Researcher: The site on this bacterial DNA-binding transcriptional regulator sets a hydrophobic patch among arginines and glutamates, so a binder must cover nonpolar surface while accommodating both charges. Ours is a nanobody.

The target is: MKRLNRLVSLALLLSARRRLTADDAARHYGISVRTVYRDLSALEDAGFPLTGTPGDGYTLAEGAQLKGLAITPDEAEALVLAARIFQRDADDTLTNTLQGAVAKLESTLSIDARRRLKTHRATVRVASKKHEAGPLSLLLEAVHSRRVLRLTYDGINRGQTTERDVEPLGLLRIADSWMMPAWCRLRGEVRVFRSDRVRKAVPTGETFVEREGFTMADLVKRHAEEQAARRTA

The starting binder is: QVQLVQSGGGLVQAGGSLRLSCAASVRLSSFSDMGWYRQAPGKQRELVADISGRGNTNYADSGKGRFTISRDNAKNTVYLQMNRLKPEDTAVYYCHAEIFWDWFKEAWGQGTQVTVSS

This is the structural model for those sequences.
């Protein structure tokens, strides 16, 4: 086996196994243990972060699994299309993040793959949603971190805004809108807030614990039960 | 698809009363809010009152103290009692619901004209 092919094979073997001893690799490839150590050193020099000792074996360091991700041209096209669609809903923060991710994907493609992606963009169009950019990145963070938000919210009739503290439970994508079920502290019940109607959202600094019977899981369960009941009625 | 069917409305003299009704085509859950909005000519649609399935009410300032929203879950019906009507209350009144099992999708009634003469 040529050394380049062996190095690639060794890198893949290290990615697939929890631990690999030099003796195991030597038997697997029919080479000396000294040659295995040279190969491991070459992989480390190439940026594969190895950890271990001769006696205990070698593994990839924790968090080192992102290198060498292979993406086909079709996968890249699917991700770019999904990003273009999602940018309709994104605020400036998410738009910048998505544009950066797309640029990285495109930079890893071959010239032929990039040309194909350009042709796809010329023949596939995504309509712009020019006027509705709610603070989706902040809402996502608040749901994840269980932060209480003070919302300035524009209800159905524009120009009548209200202010309330809410405990964000989750986010739903429905039709062309993002909906946020939240415990509304003013009303003492779960309400739904559209992202595109949030004029302002400010973390209060307080975190919350989900209320028994009014968690996102409880709402999803109740929703499924009510949908099932309607199908049988 | 939930349909909201409105009744009531019409012409009344200032100081009079009307009761609007809105019946849902199916039973709505305790998480499905209902309410009333109105739109005068040349103006934006505005909230009048809403009521949760649990009975919590909310009133816009324009009708506070004069309007009462109520809900009969057995009849799947929401009511708006409007007292001491003023010419400024002249509008098309719309029933509204947030449908919980359709992830709070909005449903609207057909609209009912209320005209208050001076």
């Amino acid at each position: 086996m040529k050394r380049l092919n062996r190095l690639v094979s060794l890198a893949l073997l290290l990615s697939a196994r929890r631990r690999l001893t030099a003796d195991d690799a030597a038997r697997h490839y029919g080479i000396s243990v000294r040659t295995v150590y040279r190969d491991l050193s070459a992989l480390e020099d190439a940026g594969f972060p190895l950890t271990g000792t001769p006696g205990d074996g070698y593994t990839l360091a924790e968090g080192a699994q992102l290198k060498g991700l292979a993406i086909t041209p079709d996968e890249a096209e699917a991700l770019v299309l999904a990003a273009r669609i999602f940018q309709r809903d994104a605020d400036d923060t998410l738009t910048n993040t998505l544009q950066g991710a797309v640029a990285k994907l495109e930079s890893t493609l071959s010239i032929d793959a990039r040309r194909r992606l350009k042709t796809h963009r010329a023949t596939v169009r995504v309509a712009s949603k020019k006027h509705e950019a709610g603070p989706l990145s902040l809402l996502l963070e608040a749901v994840h971190s269980r932060r209480v938000l003070r919302l300035t919210y524009d209800g159905i009739n524009r120009g009548q805004t209200t202010e309330r503290d809410v405990e964000p439970l989750g986010l739903l994508r429905i039709a062309d809108s993002w909906m946020m079920p939240a415990w509304c502290r003013l009303r003492g019940e779960v309400r739904v807030f559209r992202s595109d109607r949030v004029r302002k959202a400010v973390p209060t600094g307080e975190t919350f614990v989900e209320r028994e019977g009014f968690t996102m899981a409880d709402l999803v369960k109740r929703h499924a039960e009510e949908q099932a009941a309607r199908r049988t009625a | 698809q939930v349909q909201l069917v409105q009744s009531g409305g019409g012409l009344v003299q200032a100081g009079g009363s009307l009761r609007l009704s809105c019946a849902a085509s199916v039973r709505l859950s305790s998480f499905s809010d209902m309410g009333w909005y109105r739109q005068a000519p040349g103006k934006q649609r505005e909230l009048v009152a809403d009521i949760s399935g649990r009975g919590n009410t909310n009133y816009a300032d324009s009708g506070k103290g004069r309007f009462t929203i109520s809900r009969d879950n057995a009849k799947n019906t929401v009511y708006l009692q409007m007292n001491r009507l003023k010419p400024e209350d002249t509008a098309v009144y719309y029933c509204h619901a947030e449908i919980f099992w359709d992830w709070f999708k909005e449903a609207w009634g057909q609209g009912t004209q209320v005209t208050v003469s001076s």

Modeller: All structures and effects here come from computation, with no experimental measurement. Numbering is sequential along each chain, not an antibody scheme, and every residue we discuss above 150 is the target's.

Researcher: What do D33L, N56R and F104G do? In the binder's CDR1, Asp33 pairs with Arg191 but lies near Glu189. Asn56 in CDR2 hydrogen-bonds to Arg187 and Glu189, and Phe104 in CDR3 rests on Val192.

Modeller: Predicted binding is stronger, and this mutant becomes the template for further replacements. Leu33 lies against Arg191, Arg56 bonds through its backbone to Arg187, and Gly104 grazes Val192. Relieving repulsion from Glu189 may help, though no replacement is isolated.

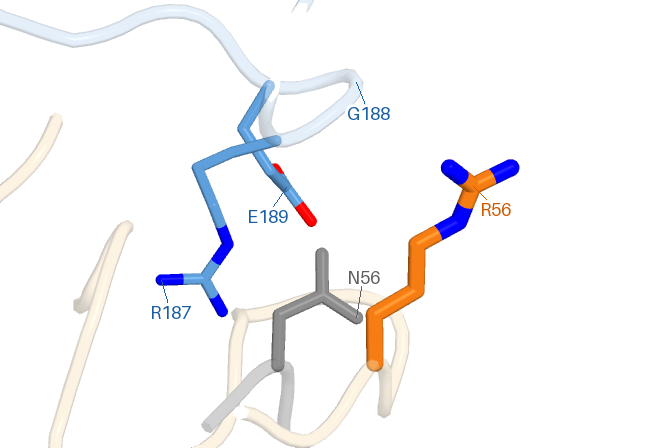
N56R is shown with the old side chain gray, the new one orange, and target Arg187, Gly188 and Glu189 blue. Throughout, dashed lines are the polar contacts of just the one model drawn; the text goes by what most predictions agree on, which may be fewer bonds.

Researcher: And S30D, F100H and D102R? Ser30 grazes Arg222, while in CDR3 Phe100 contacts Leu219 and Asp102 brushes His223 and Gln227.

Modeller: They are predicted to be strongly deleterious, so the template stays. No reliable binding arrangement emerges to explain why, though histidine may suit nonpolar Leu219 poorly.

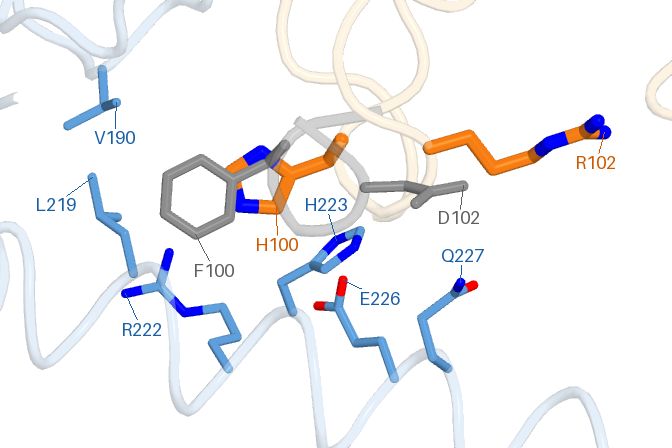
F100H and D102R appear with target Leu219, His223 and Gln227.

Researcher: What about S29D with R54S? Ser29 skims Arg222, and Arg54 in CDR2 bonds to the Gly188 backbone and both bonds to and leans on Glu189.

Modeller: Predicted binding is weaker. Asp29 has no stable partner, Ser54 keeps only the backbone bond to Glu189, and binder Leu33, Ser52 and Arg56 each lose a contact. The long arginine may help seat this region.

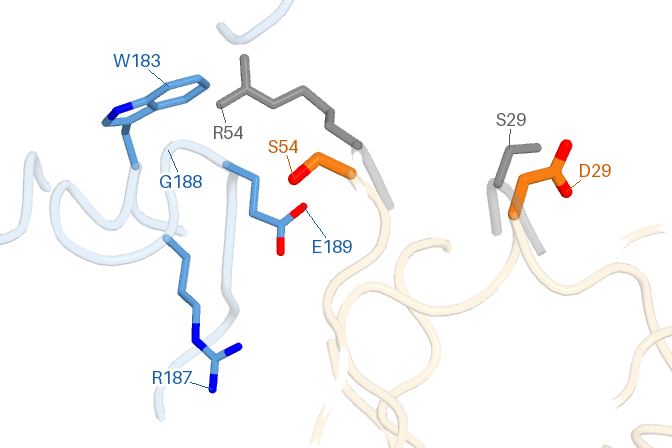
R54S and S29D appear with target Arg187, Gly188 and Glu189.

Researcher: How do W101L and W103F fare in CDR3? Trp101 lies along Arg222, Glu226 and Arg230. Trp103 covers Leu172, Ile174, Pro181, Met216, Leu219, Val220 and His223, and both tryptophans bond to His223.

Modeller: The pair is predicted to be neutral and is not kept. Leu101 retains the backbone bond and meets His223, Glu226 and Arg230, while Phe103 reaches only Leu172, Ile174 and His223. New contacts from binder Ser32 to Val190 and Arg54 to Phe214 may compensate.

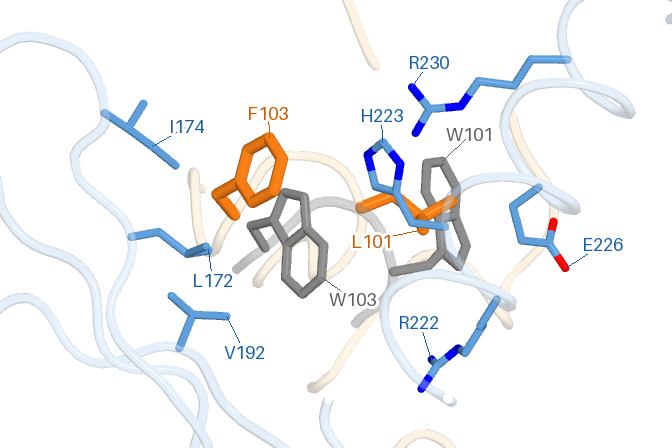
W103F and W101L appear with target Leu172, Ile174, His223 and Glu226.

Researcher: What if S29Q, R54N and W101K alter the light Arg222 contact, the grip on Glu189 and the tryptophan along the target helix?

Modeller: That is expected to reduce affinity. Gln29 hardly engages, Asn54 adds a bond to the Arg187 backbone, and Leu33 loses Arg191. Lys101 still lies on the helix, but its charge near Arg230 is a plausible penalty.

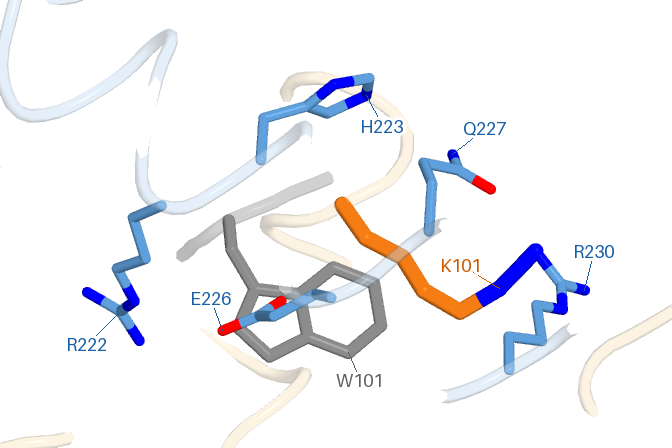
W101K appears with target Arg222, Glu226 and Arg230.

Researcher: And W101K with D50A, where CDR2's Asp50 forms a salt bridge with Arg187?

Modeller: This mutant is far less likely to bind, by the model, and has no dependable placement. Losing the bridge may compound repulsion at the helix.

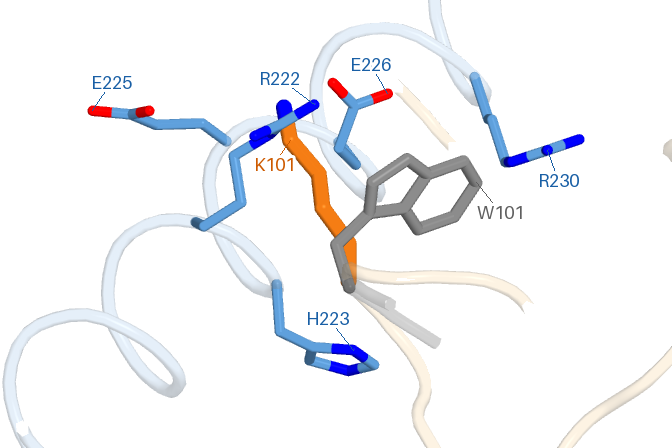
W101K, overlaid on the template's pose, appears with target Arg222, Glu226 and Arg230.

Researcher: What about R54H and W101H, at the positions facing Glu189 and that helix?

Modeller: They are predicted to diminish binding sharply. The complex is too uncertain for contacts to implicate either histidine.

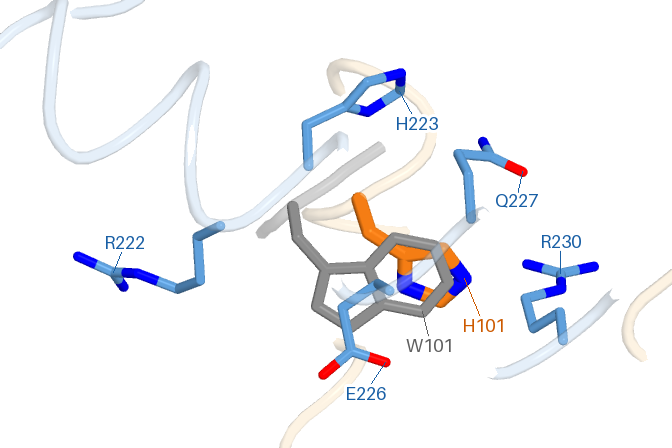
W101H appears with target Arg222, His223 and Glu226.

Researcher: Ser52 in CDR2 touches and hydrogen-bonds to Glu189, and Trp103 covers the hydrophobic patch. What follows from S52K with W103F?

Modeller: Predicted binding is much weaker, with no credible pose. Phe103 was tolerated alongside Leu101, so suspicion falls on Lys52, which may be too long here.

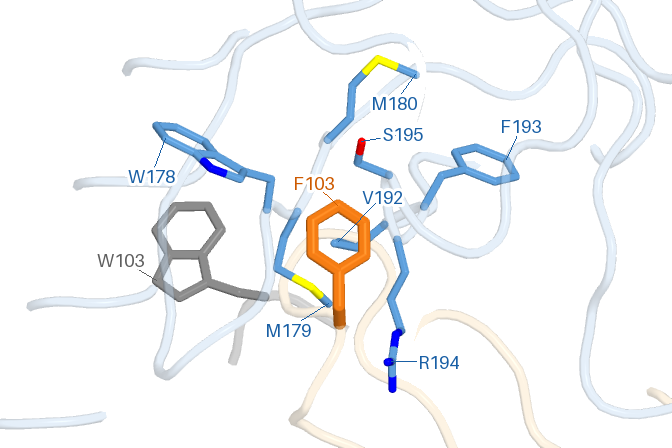
W103F, overlaid on the template's pose, appears with target Met179, Val192 and Arg194.

Researcher: And S52G with F100L, replacing that same serine and the phenylalanine on Leu219?

Modeller: These are predicted to be beneficial and join the template. Gly52 only brushes Arg187 and Glu189, while Leu100 settles against Val190. Glycine may give CDR2 room, or leucine may fit the nonpolar surface better.

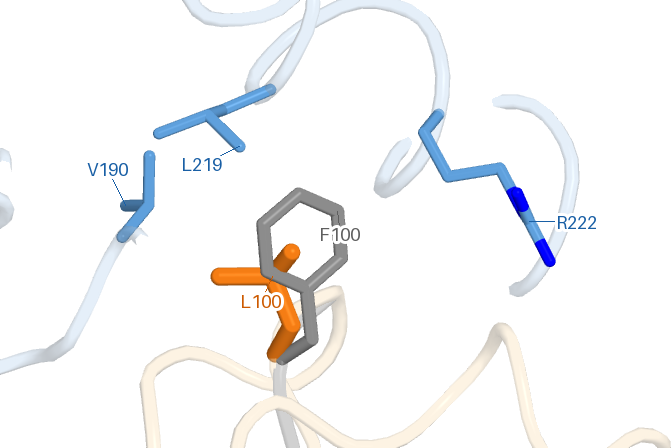
F100L appears with target Val190, Leu219 and Arg222.

Researcher: What of E98N, W101F and G104F in CDR3? Glu98 pairs with Arg191, Trp101 lines the helix, and Gly104 grazes Val192.

Modeller: They are expected to reduce affinity greatly. No trustworthy pose results, so blaming the removal of Glu98's charge is only an inference.

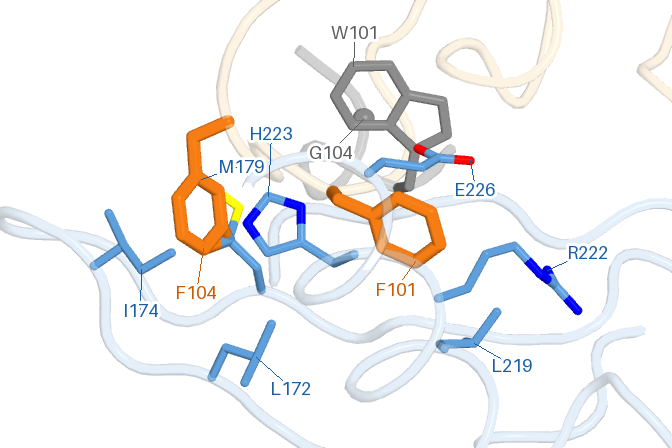
W101F and G104F appear with target Met179, Arg222 and Glu226.

Researcher: Asp102 now forms a salt bridge with Arg230, and Trp103 still fills the patch. How do D102Y and W103Y compare?

Modeller: Predicted binding is far weaker. Tyr102 scarcely reaches Arg230, and Tyr103 only skims Ile174, Met179, Val192 and Arg194. Losing both the charge pair and the hydrophobic packing probably matters, and tyrosine's hydroxyl may be costly to bury.

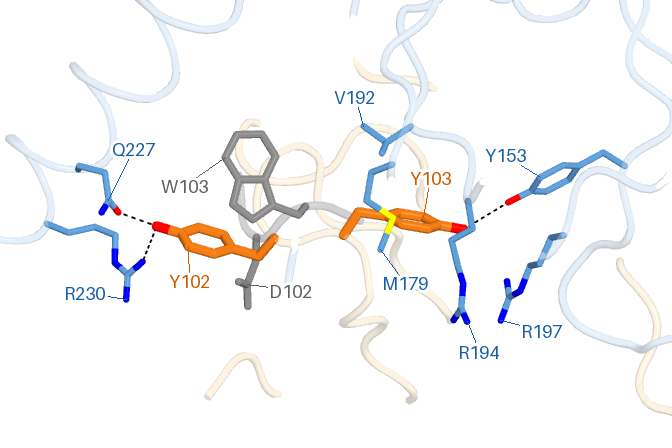
W103Y and D102Y appear with target Met179, Val192 and Arg230, with the template overlaid on the mutant's pose.

Researcher: And D50E with D102G, at the aspartates paired with Arg187 and Arg230?

Modeller: The combination is predicted to be highly deleterious. Glu50 keeps its bridge and packs against Arg187, but Gly102 has no lasting contact and Trp101 loses Arg230. That points toward position 102, without clearing the longer Glu50.

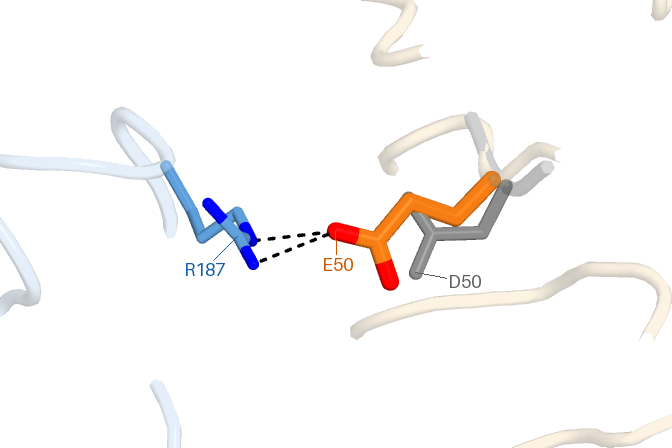
D50E appears with target Arg187.

Researcher: What about F31I, W101F and G104M? Phe31 in CDR1 has no regular partner, Trp101 spans Arg222 to Arg230, and Gly104 sits by Val192.

Modeller: This mutant is less likely to bind, by the model. Ile31 stays unengaged and Phe101 loses Arg230, yet Met104 contacts Met179 and Val192, and binder Ser30 and Asp102 gain hydrogen bonds to Glu226 and Gln227. The contacts do not readily explain the decline.

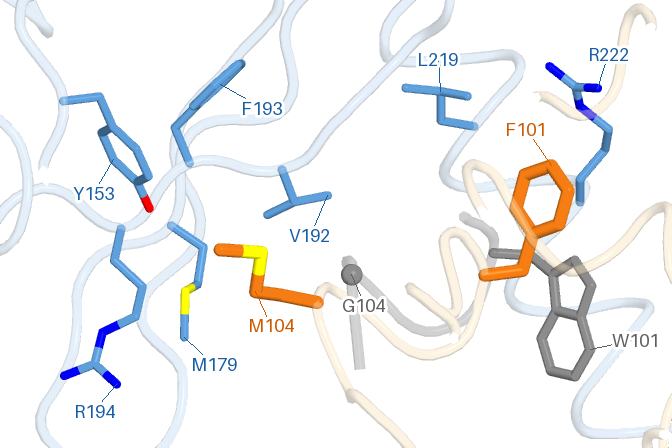
W101F and G104M appear with target Met179, Val192 and Arg222.

Researcher: Leu33 rests on Arg191 and Asp50 pairs with Arg187. What happens with L33W and D50K?

Modeller: They are predicted to diminish binding severely, leaving no reliable pose. Lysine probably repels Arg187, and tryptophan may crowd Arg191.

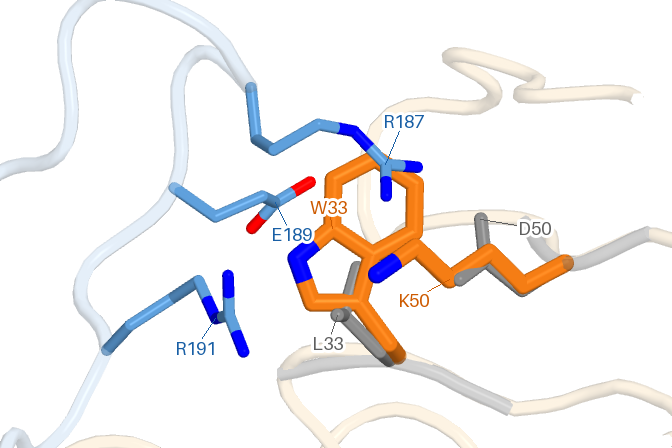
L33W and D50K, overlaid on the template's pose, appear with target Arg187, Glu189 and Arg191.

Researcher: And G52F, R56F and E98A? Gly52 brushes Arg187 and Glu189, Arg56's backbone bonds to Arg187, and Glu98 bridges to Arg191.

Modeller: Predicted binding is much weaker, and the placement is unresolved. Bulk at 52 and a lost charge at 98 both recur from earlier setbacks, so either could be responsible.

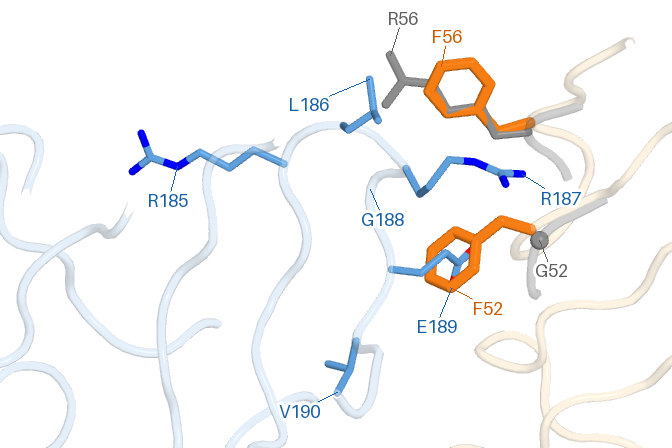
R56F and G52F, overlaid on the template's pose, appear with target Arg187, Gly188 and Glu189.

Researcher: What about W101L with E106P? Trp101 contacts Arg222, Glu226 and Arg230, and Glu106 in CDR3 touches Ile156.

Modeller: They are expected to enhance affinity, making this the template. Leu101 keeps Arg222, Glu226 and the backbone bond to His223, while Pro106 has no consistent contact. Ser30 and Asp102 bond to Glu226 and Gln227, but they also did so in the Met104 mutant, so contacts alone do not explain the gain. Proline may stiffen the loop favorably.

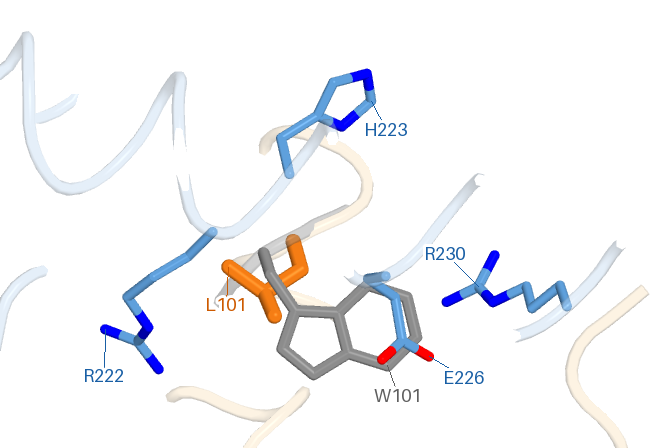
W101L appears with target Arg222, His223, Glu226 and Arg230.

Researcher: And S32G with G55D? Ser32 in CDR1 leans on Arg191, and Gly55 in CDR2 grazes Glu189.

Modeller: They are predicted to be neutral, so the template stands. Neither new residue holds a contact, though Arg54 gains a bond to the Gly188 backbone, perhaps offsetting the loss.

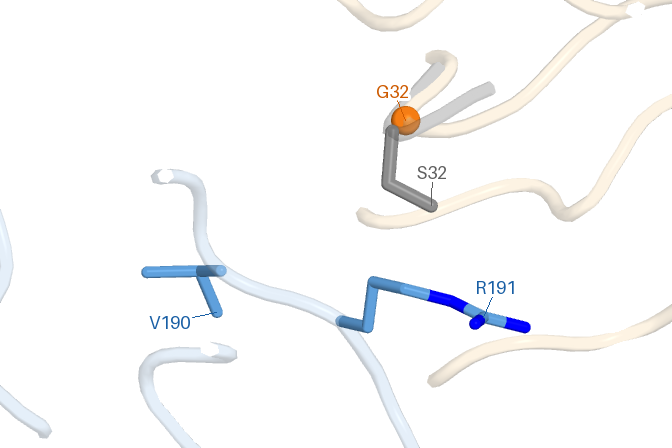
S32G appears with target Val190 and Arg191.

Researcher: Which design is best overall?

Modeller: The one carrying D33L, S52G, N56R, F100L, W101L, F104G and E106P. Its predicted binding is far stronger than the starting binder's, and its interface is modelled with confidence.

Its sequence is: QVQLVQSGGGLVQAGGSLRLSCAASVRLSSFSLMGWYRQAPGKQRELVADIGGRGRTNYADSGKGRFTISRDNAKNTVYLQMNRLKPEDTAVYYCHAEILLDWGKPAWGQGTQVTVSS

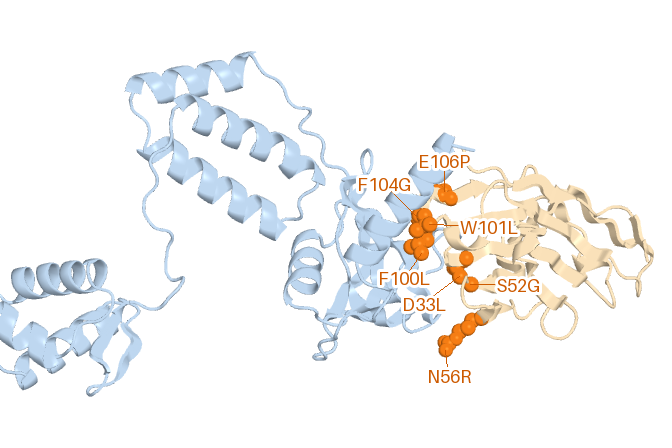
The final complex shows the target pale blue and the binder pale orange, with side chains that differ from the start as orange spheres.

Researcher: What does this target want from a binder?

Modeller: The predictions favor a large hydrophobic anchor, Trp103, on the patch around target Leu172, Ile174 and Val220, with binder acids Asp50, Glu98 and Asp102 answering Arg187, Arg191 and Arg230. They favor leucines at 33, 100 and 101, against Arg191, Val190 and the helix respectively, and a small residue at 52 while the CDR2 backbone bonds to Arg187 and Glu189. Binder Tyr37, His96 and Trp108 gather on Ile156, though none was varied.

They disfavor mutants that remove or reverse those acids, put bulk at 52, replace Arg54, or place lysine or histidine at 101 or tyrosine at 103. Because replacements always came in groups, each single-position preference remains an inference.